A surface that scatters greasy side chains among acids and bases poses a chemical problem: a binder must cover the nonpolar spots while accommodating the charges beside them. Such a site, built from helices and loops, was the one a nanobody faced on a conserved cytoplasmic protein from Staphylococcaceae. Every structure and binding outcome here was computed, with no experimental measurement behind it.

Target sequence: MNNEELESRLLLIKQSIDVLQEELAPNLKTKDLVLLRYGYNVDEIKQLNNYLFRLTTENKKITKSEIKSKLCEIRNLPEIPMGQVNDVLEGYRLTC

Starting nanobody: QVQLVQSGGGLVQAGGSLRLSCAASVRGFSIAPMGWYRQAPGKQRELVADILYRGETHYADSGKGRFTISRDNAKNTVYLQMNRLKPEDTAVYYCHATLFGGPHNNAWGQGTQVTVSS

A model of the two together, with the target as the first chain:
Amino acid sequence: MNNEELESRLLLIKQSIDVLQEELAPNLKTKDLVLLRYGYNVDEIKQLNNYLFRLTTENKKITKSEIKSKLCEIRNLPEIPMGQVNDVLEGYRLTC
Amino acid sequence: QVQLVQSGGGLVQAGGSLRLSCAASVRGFSIAPMGWYRQAPGKQRELVADILYRGETHYADSGKGRFTISRDNAKNTVYLQMNRLKPEDTAVYYCHATLFGGPHNNAWGQGTQVTVSS
């Protein structure tokens, strides 16, 4: 399967998951659904998992503002909405 | 490749309105999260608004209540309606999209100047 065909099939799968979520569980915010919703790629997921794992094992208290800054760094964006930060925290079952 | 082509913008007096448009060149783009950023001279690029495929929106405080983001998935187009414009809204406005399925997550439009005169 070439890259163009694979990408096309992955887009169809994502669209199908989005429709099912909207129809059956519009408020469900599990880890993988949140990561898919916001378009996190493999490298971003690895960085995020490493970061959050270190925070929990080191028992560090951290603010939403600090998490927002780290997500912007991981995503290579100047800013992200706090709603994305909140959804990621809910998906990973973390609180500040 | 994904291209984001922006239109709209220009010079307007304070209190006026403008509508920015951003059209995507790729069909699968309709499922990507999209948004608008702006950059005033000497400032960092900041988020204005974004919209998810499902229609959920987020707004920065600076434009909340005055700006409305929307999308037309049939046209692969996102819009920013800006009302009651202020001189501090003067900036270059950039369309952004999160790409699905590739190693590069971010696509940016070419930028559109918005100038609000007092």

Residues are numbered sequentially along each chain, not by an antibody scheme. Each trial mutated the template, meaning the best nanobody so far, and was compared with it.

The first trial, S30->R, changed a CDR1 serine that grazed target Q15. Predicted binding was about as strong as the template's. The arginine formed a salt bridge with target E7, but exposed ion pairs compete with water, which may explain why it earned nothing.

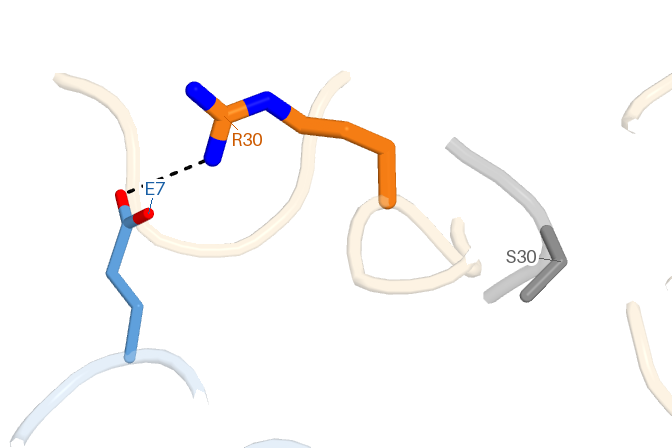
S30->R beside target E7, with the old binder laid onto the new pose and the old side chain gray, the new one orange and target residues blue. Only one of the repeated predictions is pictured each time, with dashes for its possible hydrogen bonds; the text goes by what most predictions agree on, which may be fewer bonds.

S30->R/Y53->F repeated that mutation and removed the hydroxyl from a CDR2 tyrosine resting on target D18. Incorporating the pair was not expected to alter affinity. R30 now only brushed target E7 and L11, F53 skimmed Q15 and D18, and binder F29 reached target L11. The earlier salt bridge was evidently not dependable.

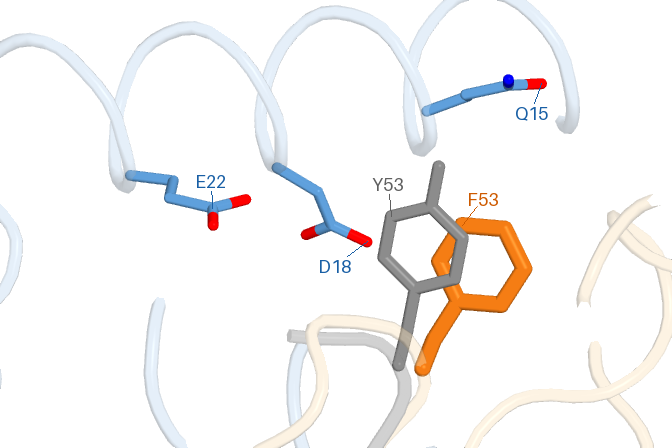
Y53->F with target Q15, D18 and E22.

G102->A added a methyl group to a CDR3 glycine at the fringe of target N41. The variant was predicted to bind about as well as the template. The alanine found no lasting partner. Binder R54 lost its packing against target E22, and binder N105 its hydrogen bond to the target G39 backbone, without apparent cost.

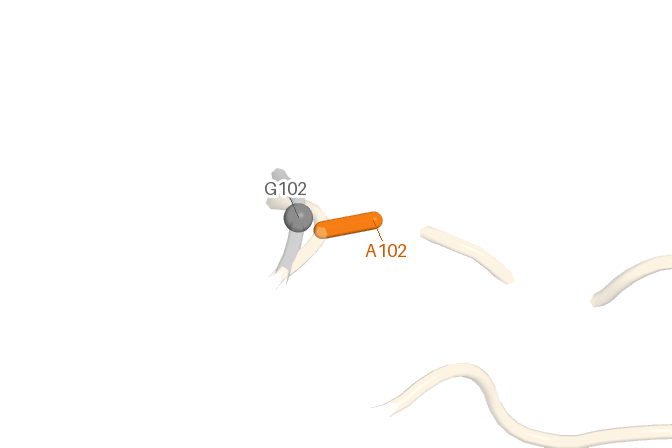
G102->A, with no target residue near enough to draw.

R54->D reversed a charge in CDR2. The arginine had lain against target E22 and P26, forming a salt bridge with the former and a backbone hydrogen bond with the latter, though close to the positive R37. The computed result placed the variant far below the template. Binder D54 and E56 both paired with target R37, but D54 also pressed against E22. Turning attraction to that glutamate into repulsion probably outweighed the new pairs.

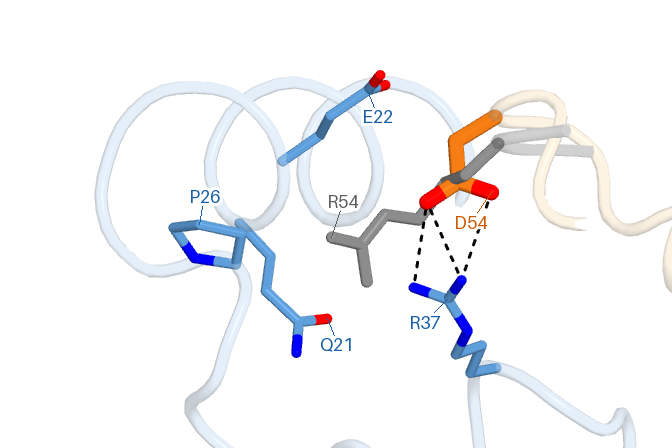
R54->D with target Q21, E22, P26 and R37.

G101->L put a side chain on a CDR3 glycine that had no consistent contact with the target. Predicted binding improved. The leucine settled against target E7 and L11, probably covering nonpolar helix surface that glycine had left open. This variant became the template.

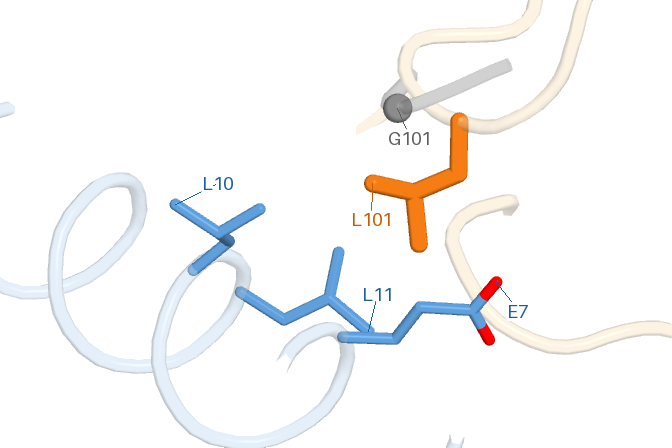
G101->L with target E7, L10 and L11.

Y53->F was then tried alone. In the new template, the tyrosine lay against target Q15 and D18 and hydrogen-bonded to Q15. The modelled effect on binding was neutral. Phenylalanine kept only the D18 contact, and binder L52 slipped off target R37, so the hydroxyl's bond seemed dispensable.

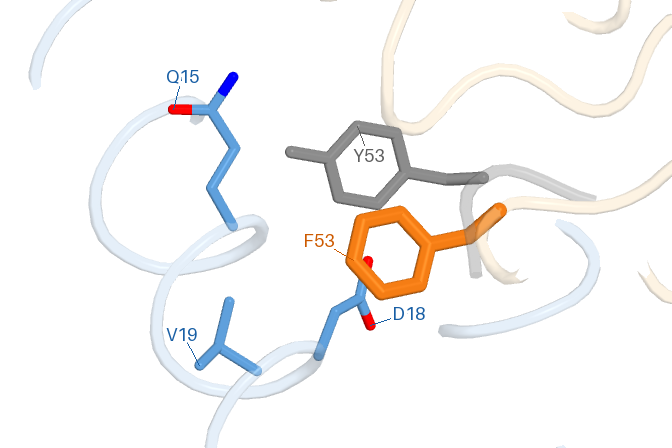
Y53->F with target Q15, D18 and V19.

L52->S/T98->I altered a CDR2 leucine lying against target R37 and Y38 and a CDR3 threonine touching target G39. In this variant, the predicted association was weaker than in the template. S52 lost hold of the target, while I98 still met G39. Removing the leucine's nonpolar cover was a plausible cause, although the two mutations were not separated.

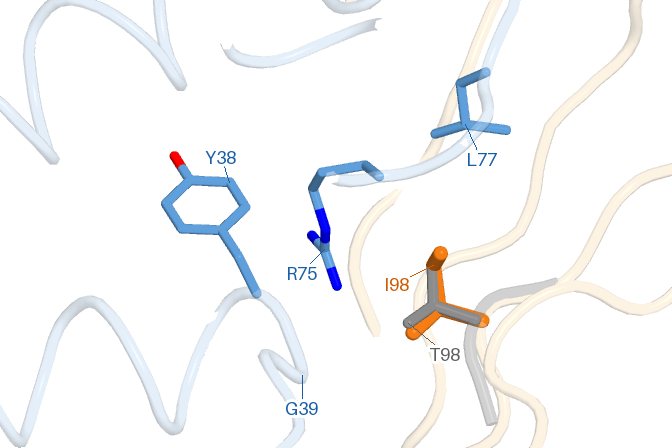
T98->I with target Y38, G39, R75 and L77.

L99->G stripped the side chain from a CDR3 residue in faint contact with target G39. Incorporating it left the expected affinity about the same. Glycine made a similarly faint contact, suggesting that the leucine had offered the target little.

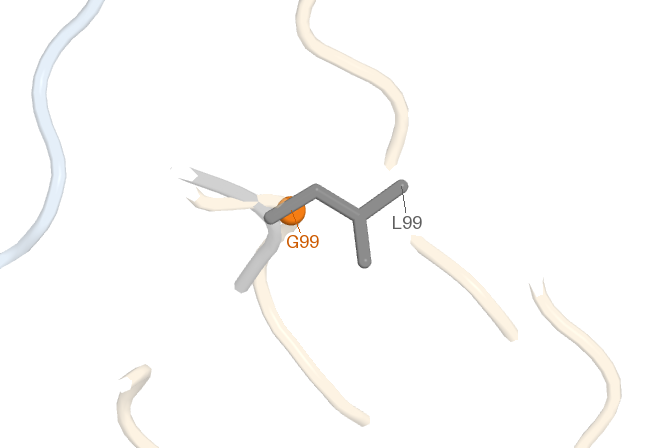
L99->G, with no target residue within drawing distance.

N105->E introduced an acid in CDR3, where asparagine had nestled against target N41 and E44 and hydrogen-bonded to both. The variant was predicted to bind less tightly than the template. Glutamate kept none of these contacts. Its side chain cannot donate hydrogen bonds when ionized, and E44 probably repelled it.

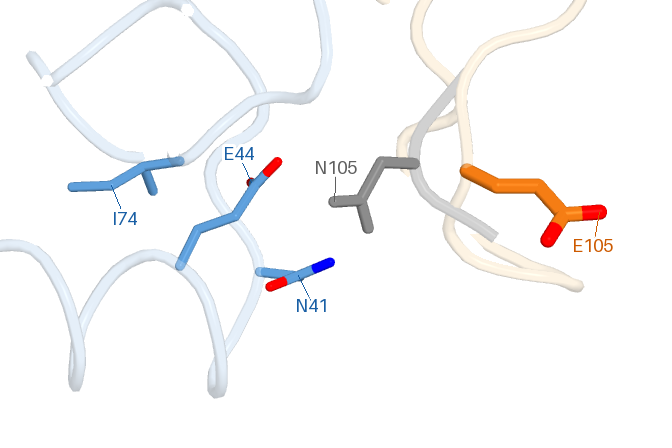
N105->E with target N41, E44 and I74.

L52->M exchanged the leucine on target R37 and Y38 for a more flexible nonpolar residue. The calculation placed it level with the template. Methionine preserved both contacts, so the precise shape of leucine did not appear essential.

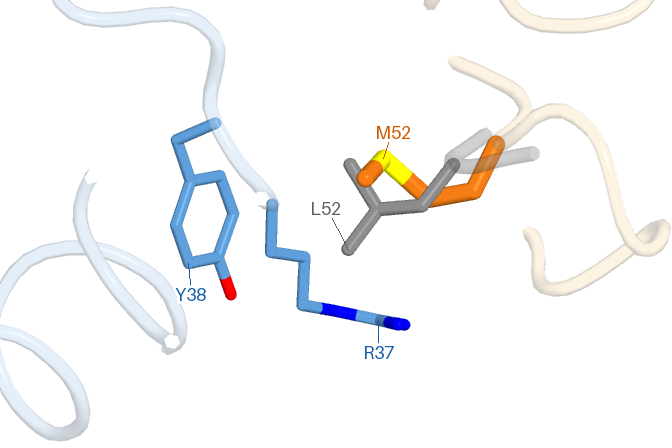
L52->M with target R37 and Y38.

R27->Q neutralized a CDR1 arginine that held target E4 through a salt bridge and a backbone hydrogen bond. Predicted binding was essentially unaffected. Glutamine made no persistent contact, and binder R54 lost its packing against target E22. An ion pair so near the target's N terminus may have been too exposed to matter.

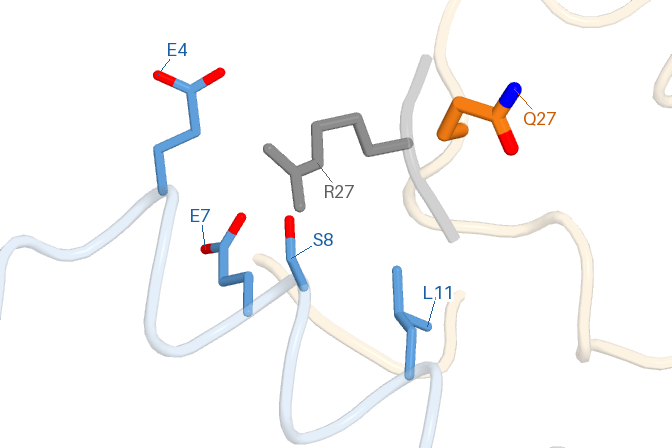
R27->Q with target E4, E7, S8 and L11.

P103->N replaced a CDR3 proline that only grazed target N41 in this template. The computed effect was neutral. Asparagine grazed the same residue, and the loop apparently did not need proline's rigidity.

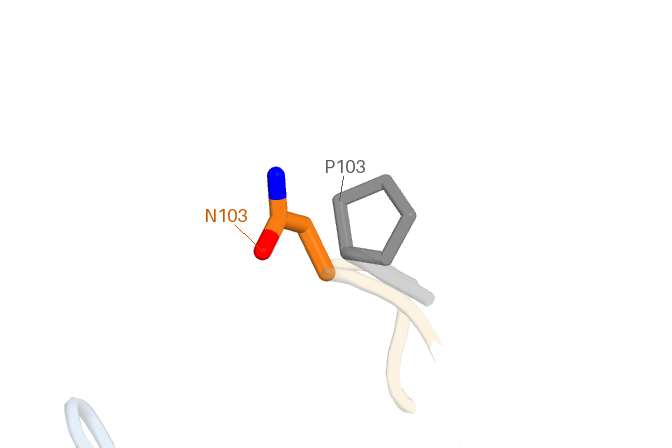
P103->N, with no target residue close enough to show.

L52->V/F100->D shortened the leucine on target R37 and Y38 and put an acid in place of a CDR3 phenylalanine lying against target K14. Modelled binding was weaker than the template's. V52 retained both partners, and D100 stayed against K14 and formed a salt bridge with it. In CDR2, Y53 took over from R54 in packing against target E22. Trading an aromatic ring for a charge that is costly to dehydrate may have been responsible, but valine could not be ruled out.

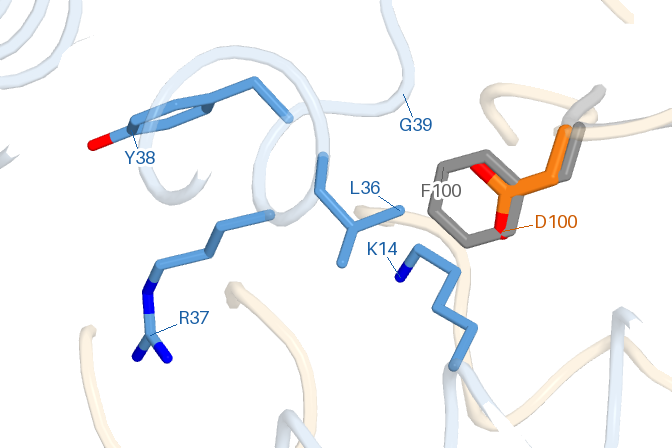
F100->D with target K14, L36, R37, Y38 and G39.

I31->L/N106->V changed both ends of the interface. I31, in CDR1, touched target L11, K14 and Q15, while N106, in CDR3, lay against target L77 and hydrogen-bonded to the backbone of R75 and N76. Incorporating the pair was predicted to reduce affinity sharply. L31 lost L11, and V106 only skimmed R75 and L77. Valine's side chain cannot hydrogen-bond, making the lost backbone bonds a likely contributor, though neither mutation was tried alone.

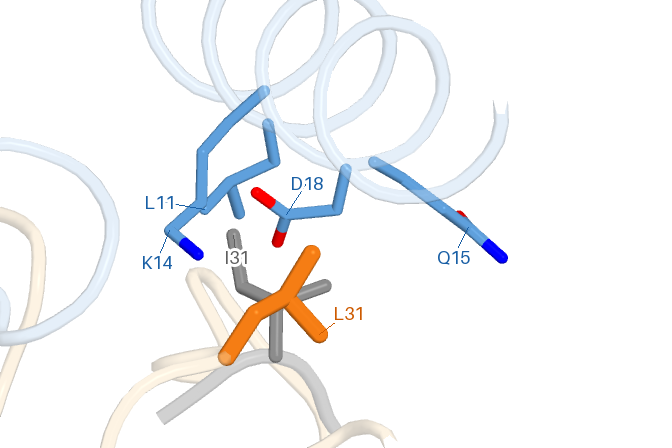
I31->L with target L11, K14, Q15 and D18.

R27->I/L52->I replaced the arginine paired with target E4 and the leucine on target R37 and Y38. The variant was expected to bind about as well as the template. I27 turned to target L11, I52 kept both of the leucine's contacts, and binder Y53 reached target E22. Again, the E4 salt bridge seemed expendable and position 52 accommodated another sizeable nonpolar residue.

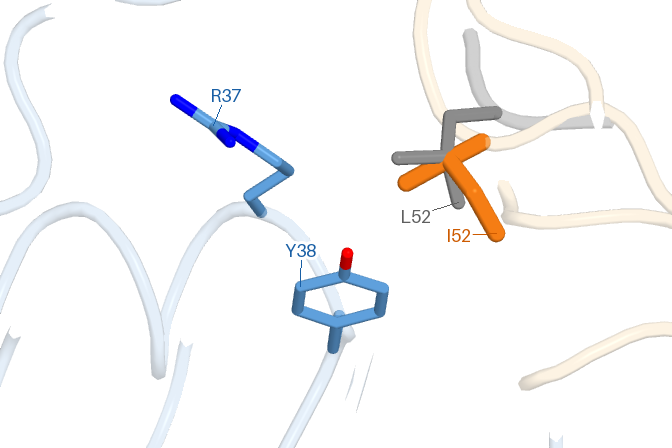
L52->I with target R37 and Y38.

L99->V shortened the leucine that brushed target G39. The prediction put it level with the template. Valine had no regular contact at all, agreeing with the glycine result that this side chain mattered little.

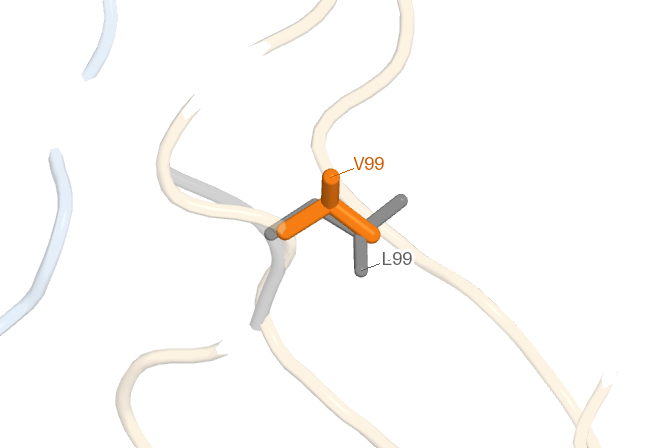
L99->V, with no target residue near enough to appear.

R54->G/N105->R removed one arginine and introduced another. In this template R54 simply rested against target E22, while N105 hydrogen-bonded to target N41 and E44. Predicted binding improved, and the variant became the template.

R105 lay along N41 and E44, formed a salt bridge with E44 and hydrogen-bonded to the target G39 backbone, despite the like charge of target R75 nearby. G54 only grazed target D18 and E22. Binder Y53 gained target V19 and binder H58 gained Y38, while binder I31, T98 and L101 lost K14, G39 and L11, respectively. A positive charge facing E44 fitted the earlier penalty for glutamate, but the gain could not be assigned to either mutation alone. The result also suggested that R54->D had suffered more from adding an acid than from losing arginine.

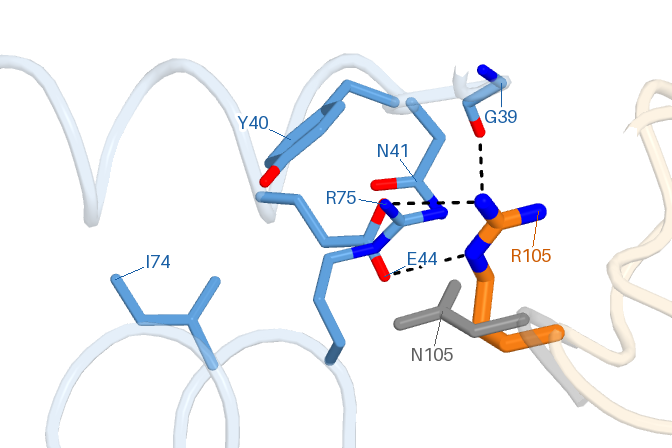
N105->R with target G39, Y40, N41, E44, I74 and R75.

Y53->P replaced the tyrosine now spanning target Q15, D18 and V19. The modelled effect was neutral. Proline kept only D18. Binder R27 and I31 gained contact with target L11, and R27 hydrogen-bonded to target S8, while binder F100 and R105 lost packing against L36 and E44, respectively. These shifts may have balanced out, and the aromatic ring did not appear necessary.

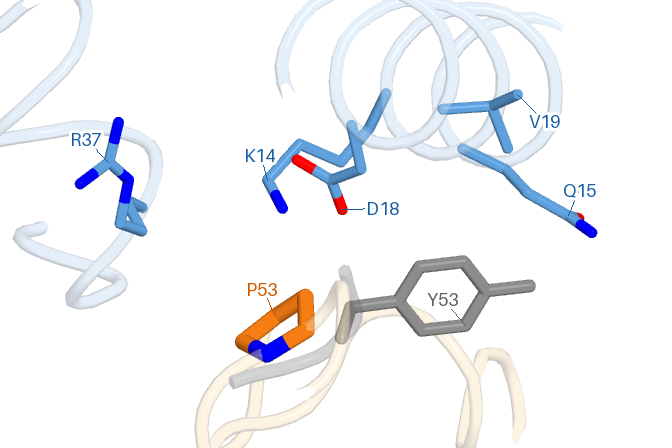
Y53->P with target K14, Q15, D18, V19 and R37.

P33->I changed a CDR1 proline that sat against target Y38. In this variant, predicted binding was stronger than in the template, and the mutation was kept. Isoleucine touched the same tyrosine, so the contacts did not explain the gain. A closer fit to the ring or a freer backbone was possible.

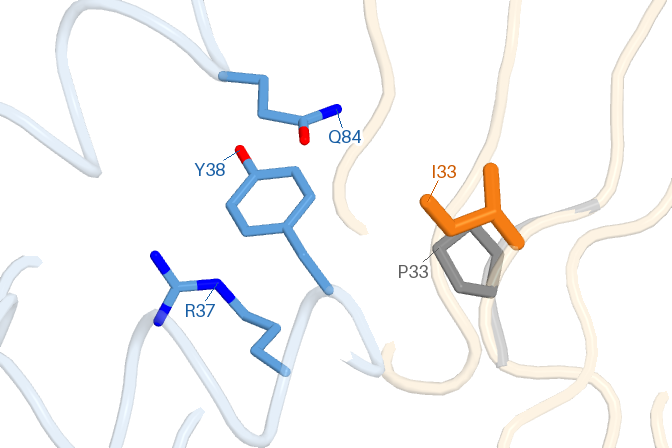
P33->I with target R37, Y38 and Q84.

That variant was the best overall. Carrying P33->I/R54->G/G101->L/N105->R, it had a confidently modelled interface and was predicted to bind far better than the starting nanobody.

Final nanobody: QVQLVQSGGGLVQAGGSLRLSCAASVRGFSIAIMGWYRQAPGKQRELVADILYGGETHYADSGKGRFTISRDNAKNTVYLQMNRLKPEDTAVYYCHATLFLGPHRNAWGQGTQVTVSS

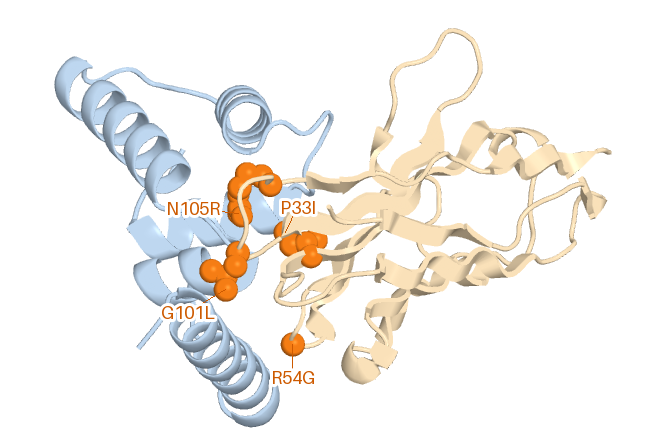
The whole final complex, with the target pale blue, the binder pale orange and side chains that differ from the start as orange spheres.

The predictions favored nonpolar cover at several points on this target: isoleucine at binder position 33 against target Y38, leucine or a similarly sized nonpolar residue at 52 against R37 and Y38, and leucine at 101 on the helix bearing E7. They also supported keeping binder F100 against target K14 and L36, and binder I31 and N106, although these were changed only in pairs. Polar groups seemed most useful where they were well matched, with asparagine at 106 bonding to the backbone of target R75 and N76, and a hydrogen-bond donor at 105 facing E44, preferably arginine when accompanied by glycine at 54. Binder framework residues Y37, R45, L47 and W108 held the target loop from L77 to P81 in both the starting and final models, but were never varied.

Binder positions 27, 30, 53, 99, 102 and 103 tolerated the changes tried, and salt bridges to target E4 or E7 brought no evident benefit. The predictions argued most directly against acids at binder positions 54 and 105, facing target E22 and E44, and more tentatively against serine at 52, aspartate at 100 and giving up the backbone hydrogen bonds made from 106.